The target is small ribosomal subunit protein bS6 from a Clostridiales bacterium: MAAYESVFILRPDLDREGVDKTCERIVDVVTRSGGSVLSVEKVGLRRLAYEIEHFSDGFYVILNYEGEPSATRELERFFKINDEVIRYLIVKREVPFEKPQTRRTKASAEEAAGDGGTGSGGTGDTTEDGRSAPAAGSGDLPSGAEAGPPGE

The starting design is a 78-residue minibinder: QLEEARREFERVLKEAEAYARKTGDNRFLSAARLMYLSLEDGIPEDLEKATRFIRRRIRRGGPRPSAEAILDEFDAQQ

The site is a face of the target's β-sheet, where Val7, Ile9, Tyr60, Ile62 and Leu89 offer a hydrophobic surface bordered by Glu5, Arg46 and Arg87. The binder meets it mainly with helices 2 and 4. All structures and outcomes here are computed from models of the complex, not measured. Each design is compared with the incumbent, the best design so far.

## Design 1: positions 21 and 30

With Arg21→Lys + Ser30→Val, predicted binding falls far below that of the starting design. In the incumbent, Arg21 in helix 1 forms a salt bridge with target Glu94, while Ser30 in helix 2 hydrogen-bonds to target Glu5 and rests against Ile62. Lysine keeps the charge with less reach, and valine has no hydroxyl to offer. Losing that hydrogen bond may matter, but the variant cannot be placed reliably, so its contacts are unknown.

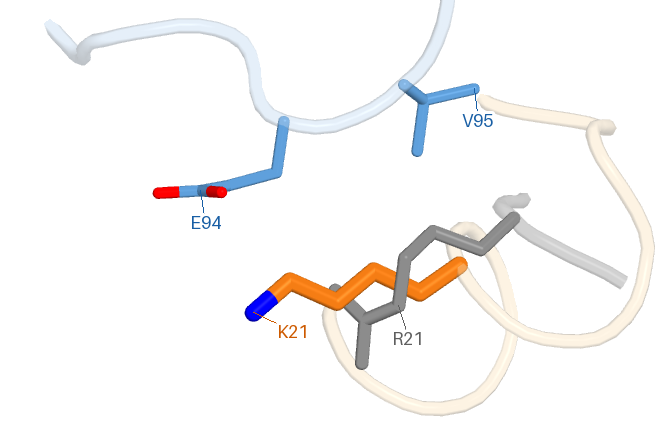
Arg21→Lys near target Glu94 and Val95, with the old side chain gray, the new one orange and target residues blue. Each close-up shows one of several predicted models, with close polar atoms joined by dashes; the discussion ignores those that don't recur across predictions.

## Design 2: positions 30 and 42

Ser30→Ala + Gly42→Ala is predicted to bind more loosely. Alanine also lacks the hydroxyl that serves target Glu5. Gly42, in a binder loop, only grazes target Tyr50, but glycine permits backbone angles that alanine resists. Either replacement could be responsible, and the modelled complex is too uncertain to decide.

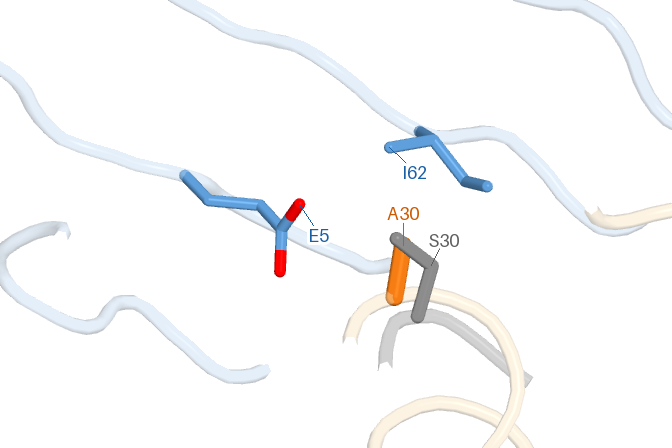
Ser30→Ala beside target Glu5 and Ile62.

## Design 3: positions 27 and 67

The Arg27→Asp + Ala67→Pro variant is expected to bind far more tightly than the incumbent. Ala67 in helix 4 hardly reaches target Glu41 and Ile62, whereas proline packs against Ile62. Its ring adds nonpolar surface and may steady the start of the helix. Arg27 in helix 2 has no lasting partner, and Asp27 sits near the like charge of target Glu41, which does not explain a gain.

Elsewhere, binder Asn26 moves its hydrogen bond from target Glu5 to Arg93, and binder Arg21 loses its salt bridge. Binder Arg33 leaves target Leu89 and approaches the like charge of Arg93. Proline's packing is the simplest explanation, though it is not tested alone. Both replacements are carried forward.

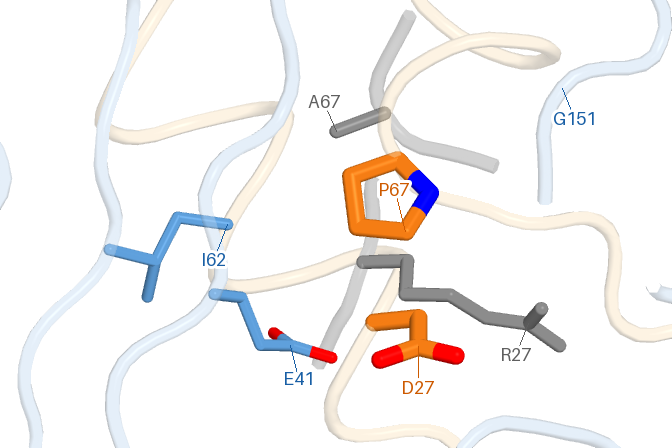
Ala67→Pro and Arg27→Asp with target Glu41 and Ile62.

## Design 4: positions 43 and 72

Our model suggests that Ile43→Val + Asp72→Val hinders recognition of the target. Binder loop position 43 makes no sustained contact with either side chain. Asp72 in helix 4, however, forms a salt bridge with target Arg46, which valine merely brushes. The lost charge pairing is the likelier cause.

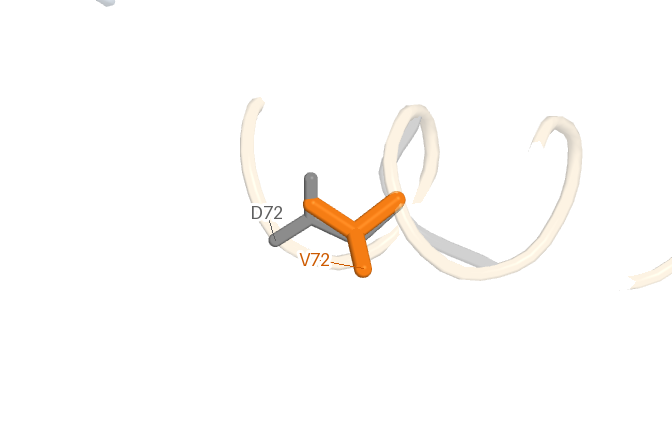
Asp72→Val, with the old binder laid onto the new pose and no target residue close enough to draw.

## Design 5: positions 27, 46, 64 and 71

Once Asp27→Thr + Asp46→Gln + Arg64→Leu + Leu71→Gln are introduced, binding is expected to decrease sharply. No dependable pose emerges. In the incumbent, binder Asp46 (helix 3) and Arg64 (a loop) have no steady partners, and Asp27 lies near target Glu41. Leu71 in helix 4 packs against target Arg46 and Tyr60 and makes a backbone hydrogen bond to Arg46. A polar amide may suit that sheltered position poorly, although the other replacements could contribute.

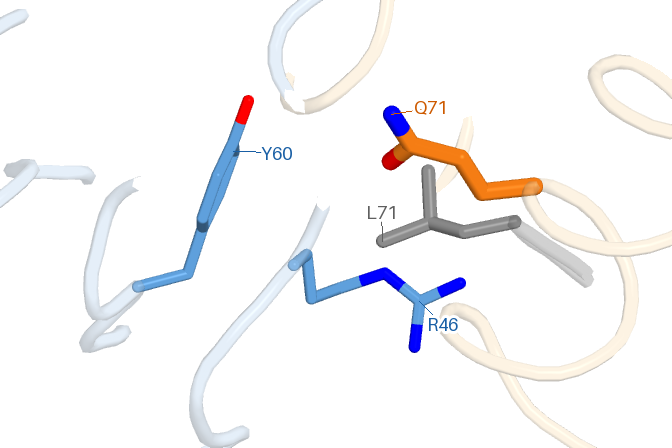
Leu71→Gln beside target Arg46 and Tyr60.

## Design 6: positions 30, 37, 43 and 68

Ser30→Thr + Leu37→Met + Ile43→Ala + Glu68→Asp is predicted to bind much more loosely. Thr30 keeps the hydrogen bond to target Glu5 and the contact with Ile62. Leu37 in helix 2 lies against target Val7, Phe8, Ile9, Arg87, Tyr88 and Leu89. Methionine keeps these except Phe8 and adds a backbone hydrogen bond to Arg87. Asp68 in helix 4 still touches target Val43 and gains a salt bridge with Arg46, while binder position 43 remains out of contact.

Elsewhere, binder Asn26 loses its bond to target Arg93, and binder Arg33 loses contact with Val7. These shifts hardly account for so large a drop. Notice that new polar contacts do not guarantee a better design.

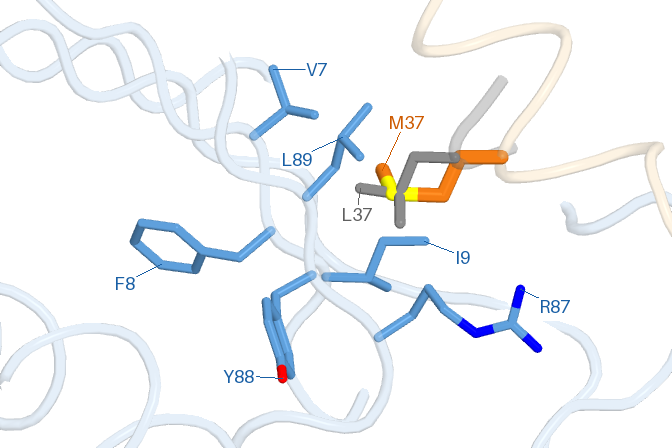
Leu37→Met among target Val7, Phe8, Ile9, Arg87, Tyr88 and Leu89.

## Design 7: positions 17 and 30

The Glu17→Asp + Ser30→Lys variant has far lower predicted affinity than the incumbent. Glu17 in helix 1 rests against target Glu94, a contact the shorter aspartate loses. Lys30 packs against target Glu5 and Ile62 and reaches Glu41 for a salt bridge, but the hydrogen bond to Glu5 disappears and the binder shifts. Since threonine keeps that bond and its design also loses, position 30 may need small size as well as a hydroxyl.

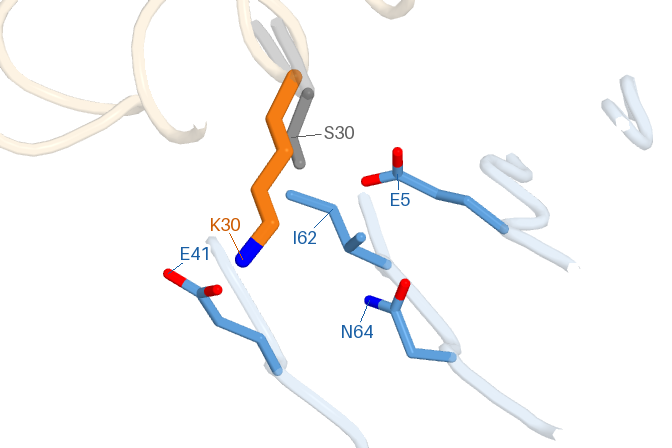
Ser30→Lys with target Glu5, Glu41, Ile62 and Asn64.

## Design 8: positions 40 and 46

Modelling suggests that Glu40→Gly + Asp46→Arg weakens recognition. Glu40 in helix 2 has only slight contact with target Arg87, and glycine just skims Tyr50. The binder's new Arg46 grazes target Ala49, where aspartate had no steady contact. The pose moves, bringing binder Leu39 against Ala49. Little direct contact is lost, so the cause is unclear, though glycine may destabilize the helix.

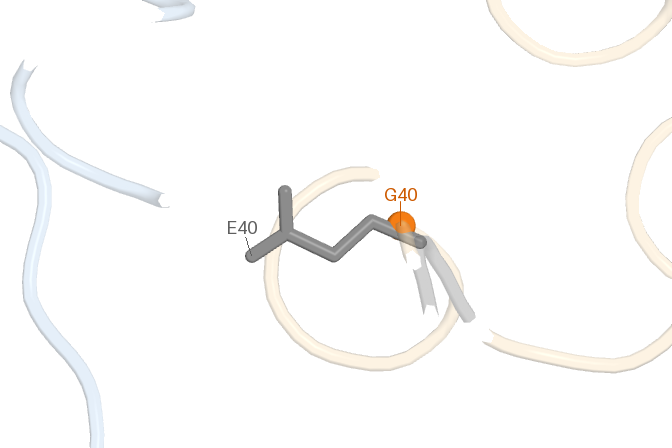
Glu40→Gly, with the old binder laid onto the new pose and no target residue within drawing range.

## Design 9: positions 37 and 68

With Leu37→Trp + Glu68→Asp, binding is expected to fall steeply, and the model finds no convincing placement. Leucine fits closely against the target's strands around Val7, Ile9 and Leu89, where a bulky indole may not fit. However, the shortening of Glu68, which touches target Val43, is shared with design 6 and could contribute to both losses.

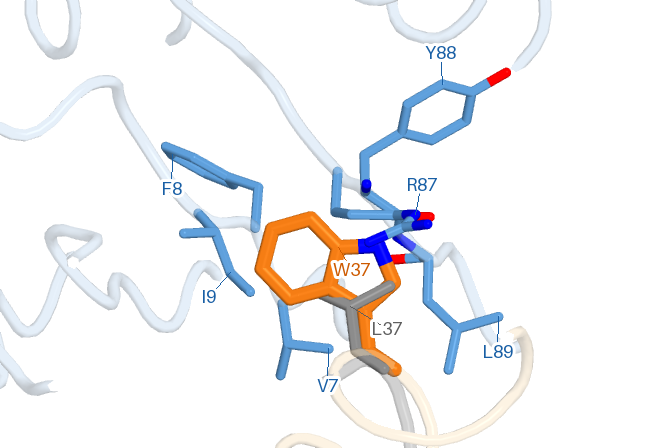
Leu37→Trp laid onto the earlier pose, among target Val7, Phe8, Ile9, Arg87, Tyr88 and Leu89.

## Design 10: positions 46 and 72

Asp46→Glu + Asp72→Pro is predicted to bind far more loosely, with no trustworthy pose. The first replacement is conservative and affects a binder residue without steady contacts. The second removes the carboxylate that pairs with target Arg46, as in design 4. Proline within helix 4 also lacks the backbone NH needed for helical hydrogen bonding, which may explain the larger loss here.

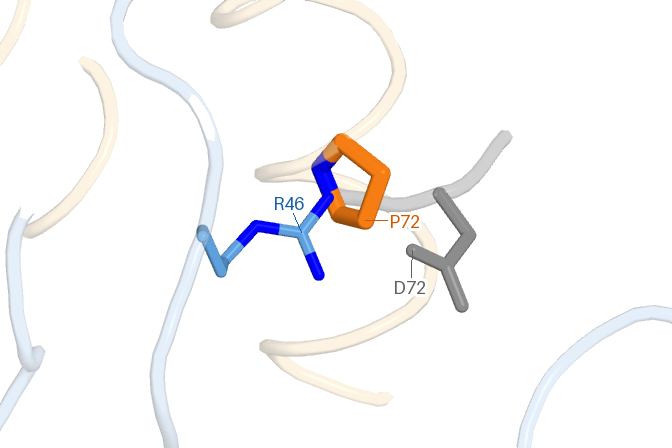
Asp72→Pro laid onto the earlier pose, beside target Arg46.

## Design 11: positions 17 and 75

The Glu17→Phe + Asp75→Ile variant is expected to bind much less tightly than the incumbent. Its position on the target is unresolved. Phenylalanine puts an aromatic ring where glutamate met target Glu94, and isoleucine removes the salt bridge between helix 4's Asp75 and target Arg46. Both put hydrophobic groups at sites facing charged residues, a plausible mismatch.

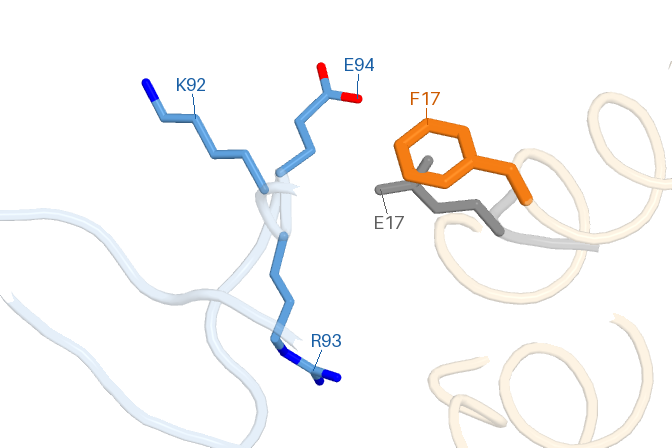
Glu17→Phe near target Lys92, Arg93 and Glu94.

## Design 12: positions 36, 38, 46 and 71

Our model suggests that Tyr36→Arg + Ser38→Thr + Asp46→Asn + Leu71→Gly severely hinders recognition. No reliable complex is obtained. Binder Tyr36 and Asp46 have no regular target contacts, and Ser38 in helix 2 lightly touches target Ile9 and Tyr60. Glycine removes the whole side chain that Leu71 lays against target Arg46 and Tyr60. Together with design 5, this suggests that position 71 needs nonpolar bulk.

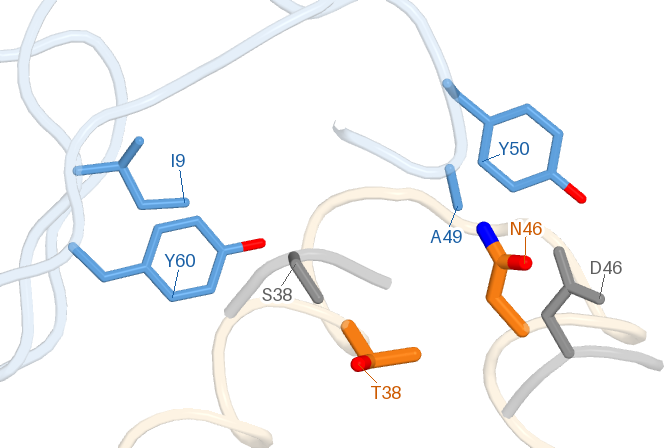
Ser38→Thr and Asp46→Asn laid onto the earlier pose, with target Ile9, Ala49, Tyr50 and Tyr60.

## Design 13: positions 17 and 67

Once Glu17→Arg + Pro67→Gly are made, predicted binding drops far below the incumbent's. The binder shifts, and Arg17 pairs with Asp140 in the target's probably flexible tail, replacing the contact with Glu94. Gly67 loses proline's packing against target Ile62. Binder Arg33 regains contact with target Leu89 and moves away from Arg93. The result supports a role for proline, although every design that replaces Glu17 also fares badly.

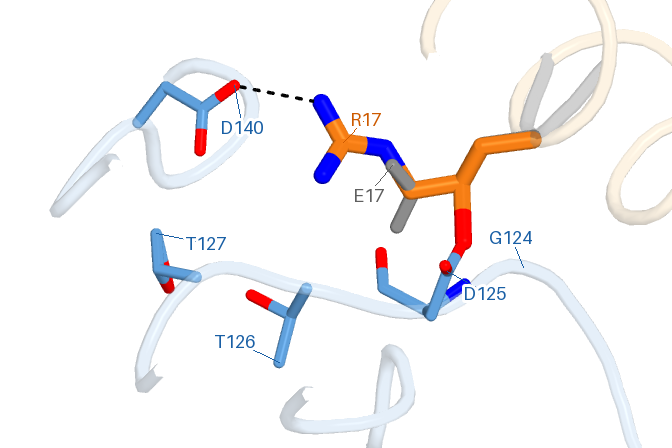
Glu17→Arg, with the old binder laid onto the new pose, near target Asp140 and residues Gly124 to Thr127.

## Design 14: positions 14 and 26

Lys14→Arg + Asn26→Val is predicted to bind more tightly. Position 14 in helix 1 has no persistent target contact before or after. In helix 2, position 26 trades asparagine's hydrogen bond to target Arg93 for packing against Val95. An exposed hydrogen bond competes with water, so covering nonpolar surface may be worth more, though an indirect effect of Arg14 remains possible. Both replacements enter the incumbent.

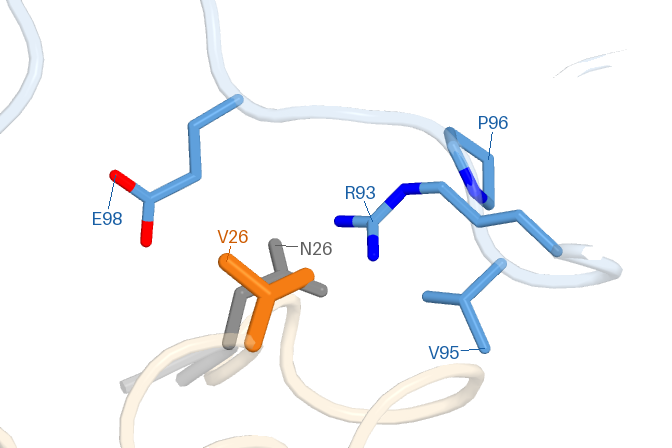
Asn26→Val with target Arg93, Val95, Pro96 and Glu98.

## Design 15: positions 37, 41, 42 and 66

The Leu37→Ala + Asp41→Leu + Gly42→Phe + Ser66→Asn variant is expected to bind far less tightly, and it cannot be positioned with confidence. Alanine is too short to reproduce Leu37's packing on the sheet. Binder loop residue Asp41 forms a salt bridge with target Arg87, impossible for leucine, and also packs against Tyr50 and makes a backbone hydrogen bond to it. Gly42 and Ser66, both in loops, only graze target Tyr50 and Arg103 respectively. The replacements at 37 and 41 are the likeliest causes.

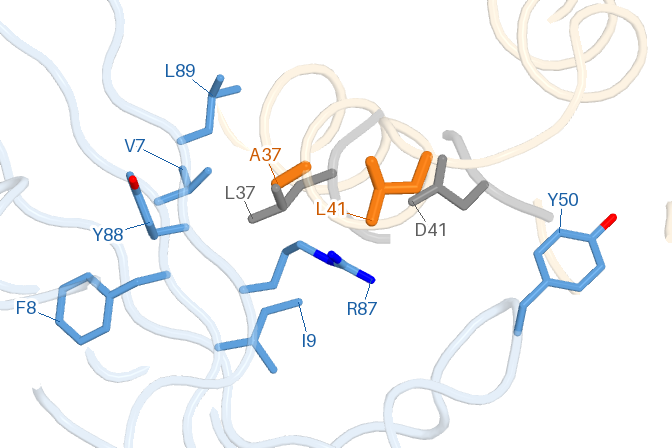
Leu37→Ala and Asp41→Leu with target Val7, Ile9, Tyr50, Arg87 and Leu89.

## Design 16: positions 38, 40, 68 and 74

Our model suggests that Ser38→Ala + Glu40→Met + Glu68→Lys + Phe74→Tyr enhances recognition. Ser38 only brushes target Ile9, Tyr50 and Tyr60, whereas Ala38 makes a backbone hydrogen bond to Tyr50. Met40 gives up the salt bridge that Glu40 makes with target Arg87 in this incumbent, leaving light contact with Arg87 and Tyr50. Lys68 still packs against target Val43, despite the nearby positive charge of Arg46. Position 74 in helix 4 stays out of contact.

The pose shifts, and binder Val26 gains contact with target Arg103. Better seating may outweigh the poorer charge pairing, and alanine and methionine both favor helices, but no single replacement can take the credit. All four are kept.

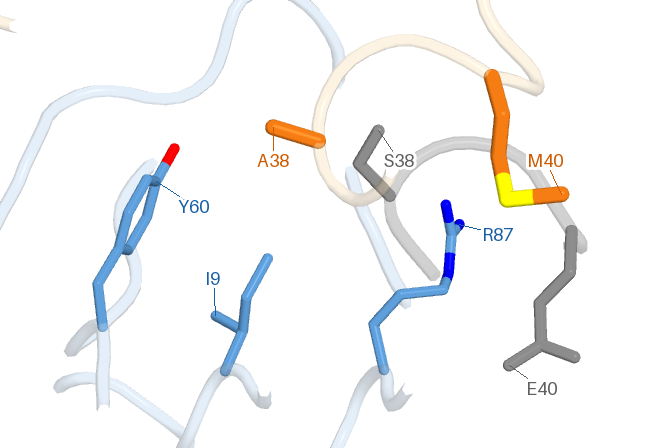
Ser38→Ala and Glu40→Met with target Ile9, Tyr60 and Arg87.

## The resulting binder

Design 16 is the best overall, with a confidently modelled interface and far stronger predicted binding than the start: QLEEARREFERVLREAEAYARKTGDVDFLSAARLMYLALMDGIPEDLEKATRFIRRRIRRGGPRPSPKAILDEYDAQQ

It carries Lys14→Arg + Asn26→Val + Arg27→Asp + Ser38→Ala + Glu40→Met + Ala67→Pro + Glu68→Lys + Phe74→Tyr. In this complex, binder Asp27 forms salt bridges with Arg103 and Arg104 in a target helix, a pairing not seen when it was introduced. Binder Arg64 pairs with Glu110 of that helix, and binder Pro63 packs against Glu111.

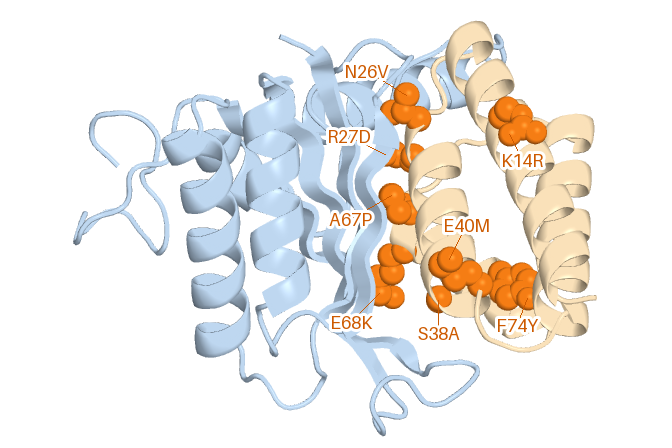
The final complex, with the target pale blue, the binder pale orange and side chains that differ from the start as orange spheres.

## What the target wants

Because replacements always came in groups, preferences at single positions are inferences. The predictions favor a medium-sized nonpolar core: binder Leu34 and Leu37 on the sheet around target Val7 and Ile9, Leu71 against Tyr60 and Arg46, Pro67 against Ile62, and Val26 against Val95.

Around this core, they favor acidic side chains facing the target's arginines: binder Asp41 for Arg87, Asp72 and Asp75 for Arg46, and Asp27 for Arg103 and Arg104. Target Glu5 is served by binder Arg33 and the small hydroxyl-bearing Ser30. Glu17 is best left alone, and small Ala38 suits the position beside target Tyr50.

The predictions argue against resizing Leu37, replacing Ser30, stripping nonpolar bulk from positions 67 and 71, removing the acids that face target Arg46, or placing proline or glycine within a helix. They also discourage chasing salt bridges at the expense of fit, since designs that gain one can lose and designs that give one up can win.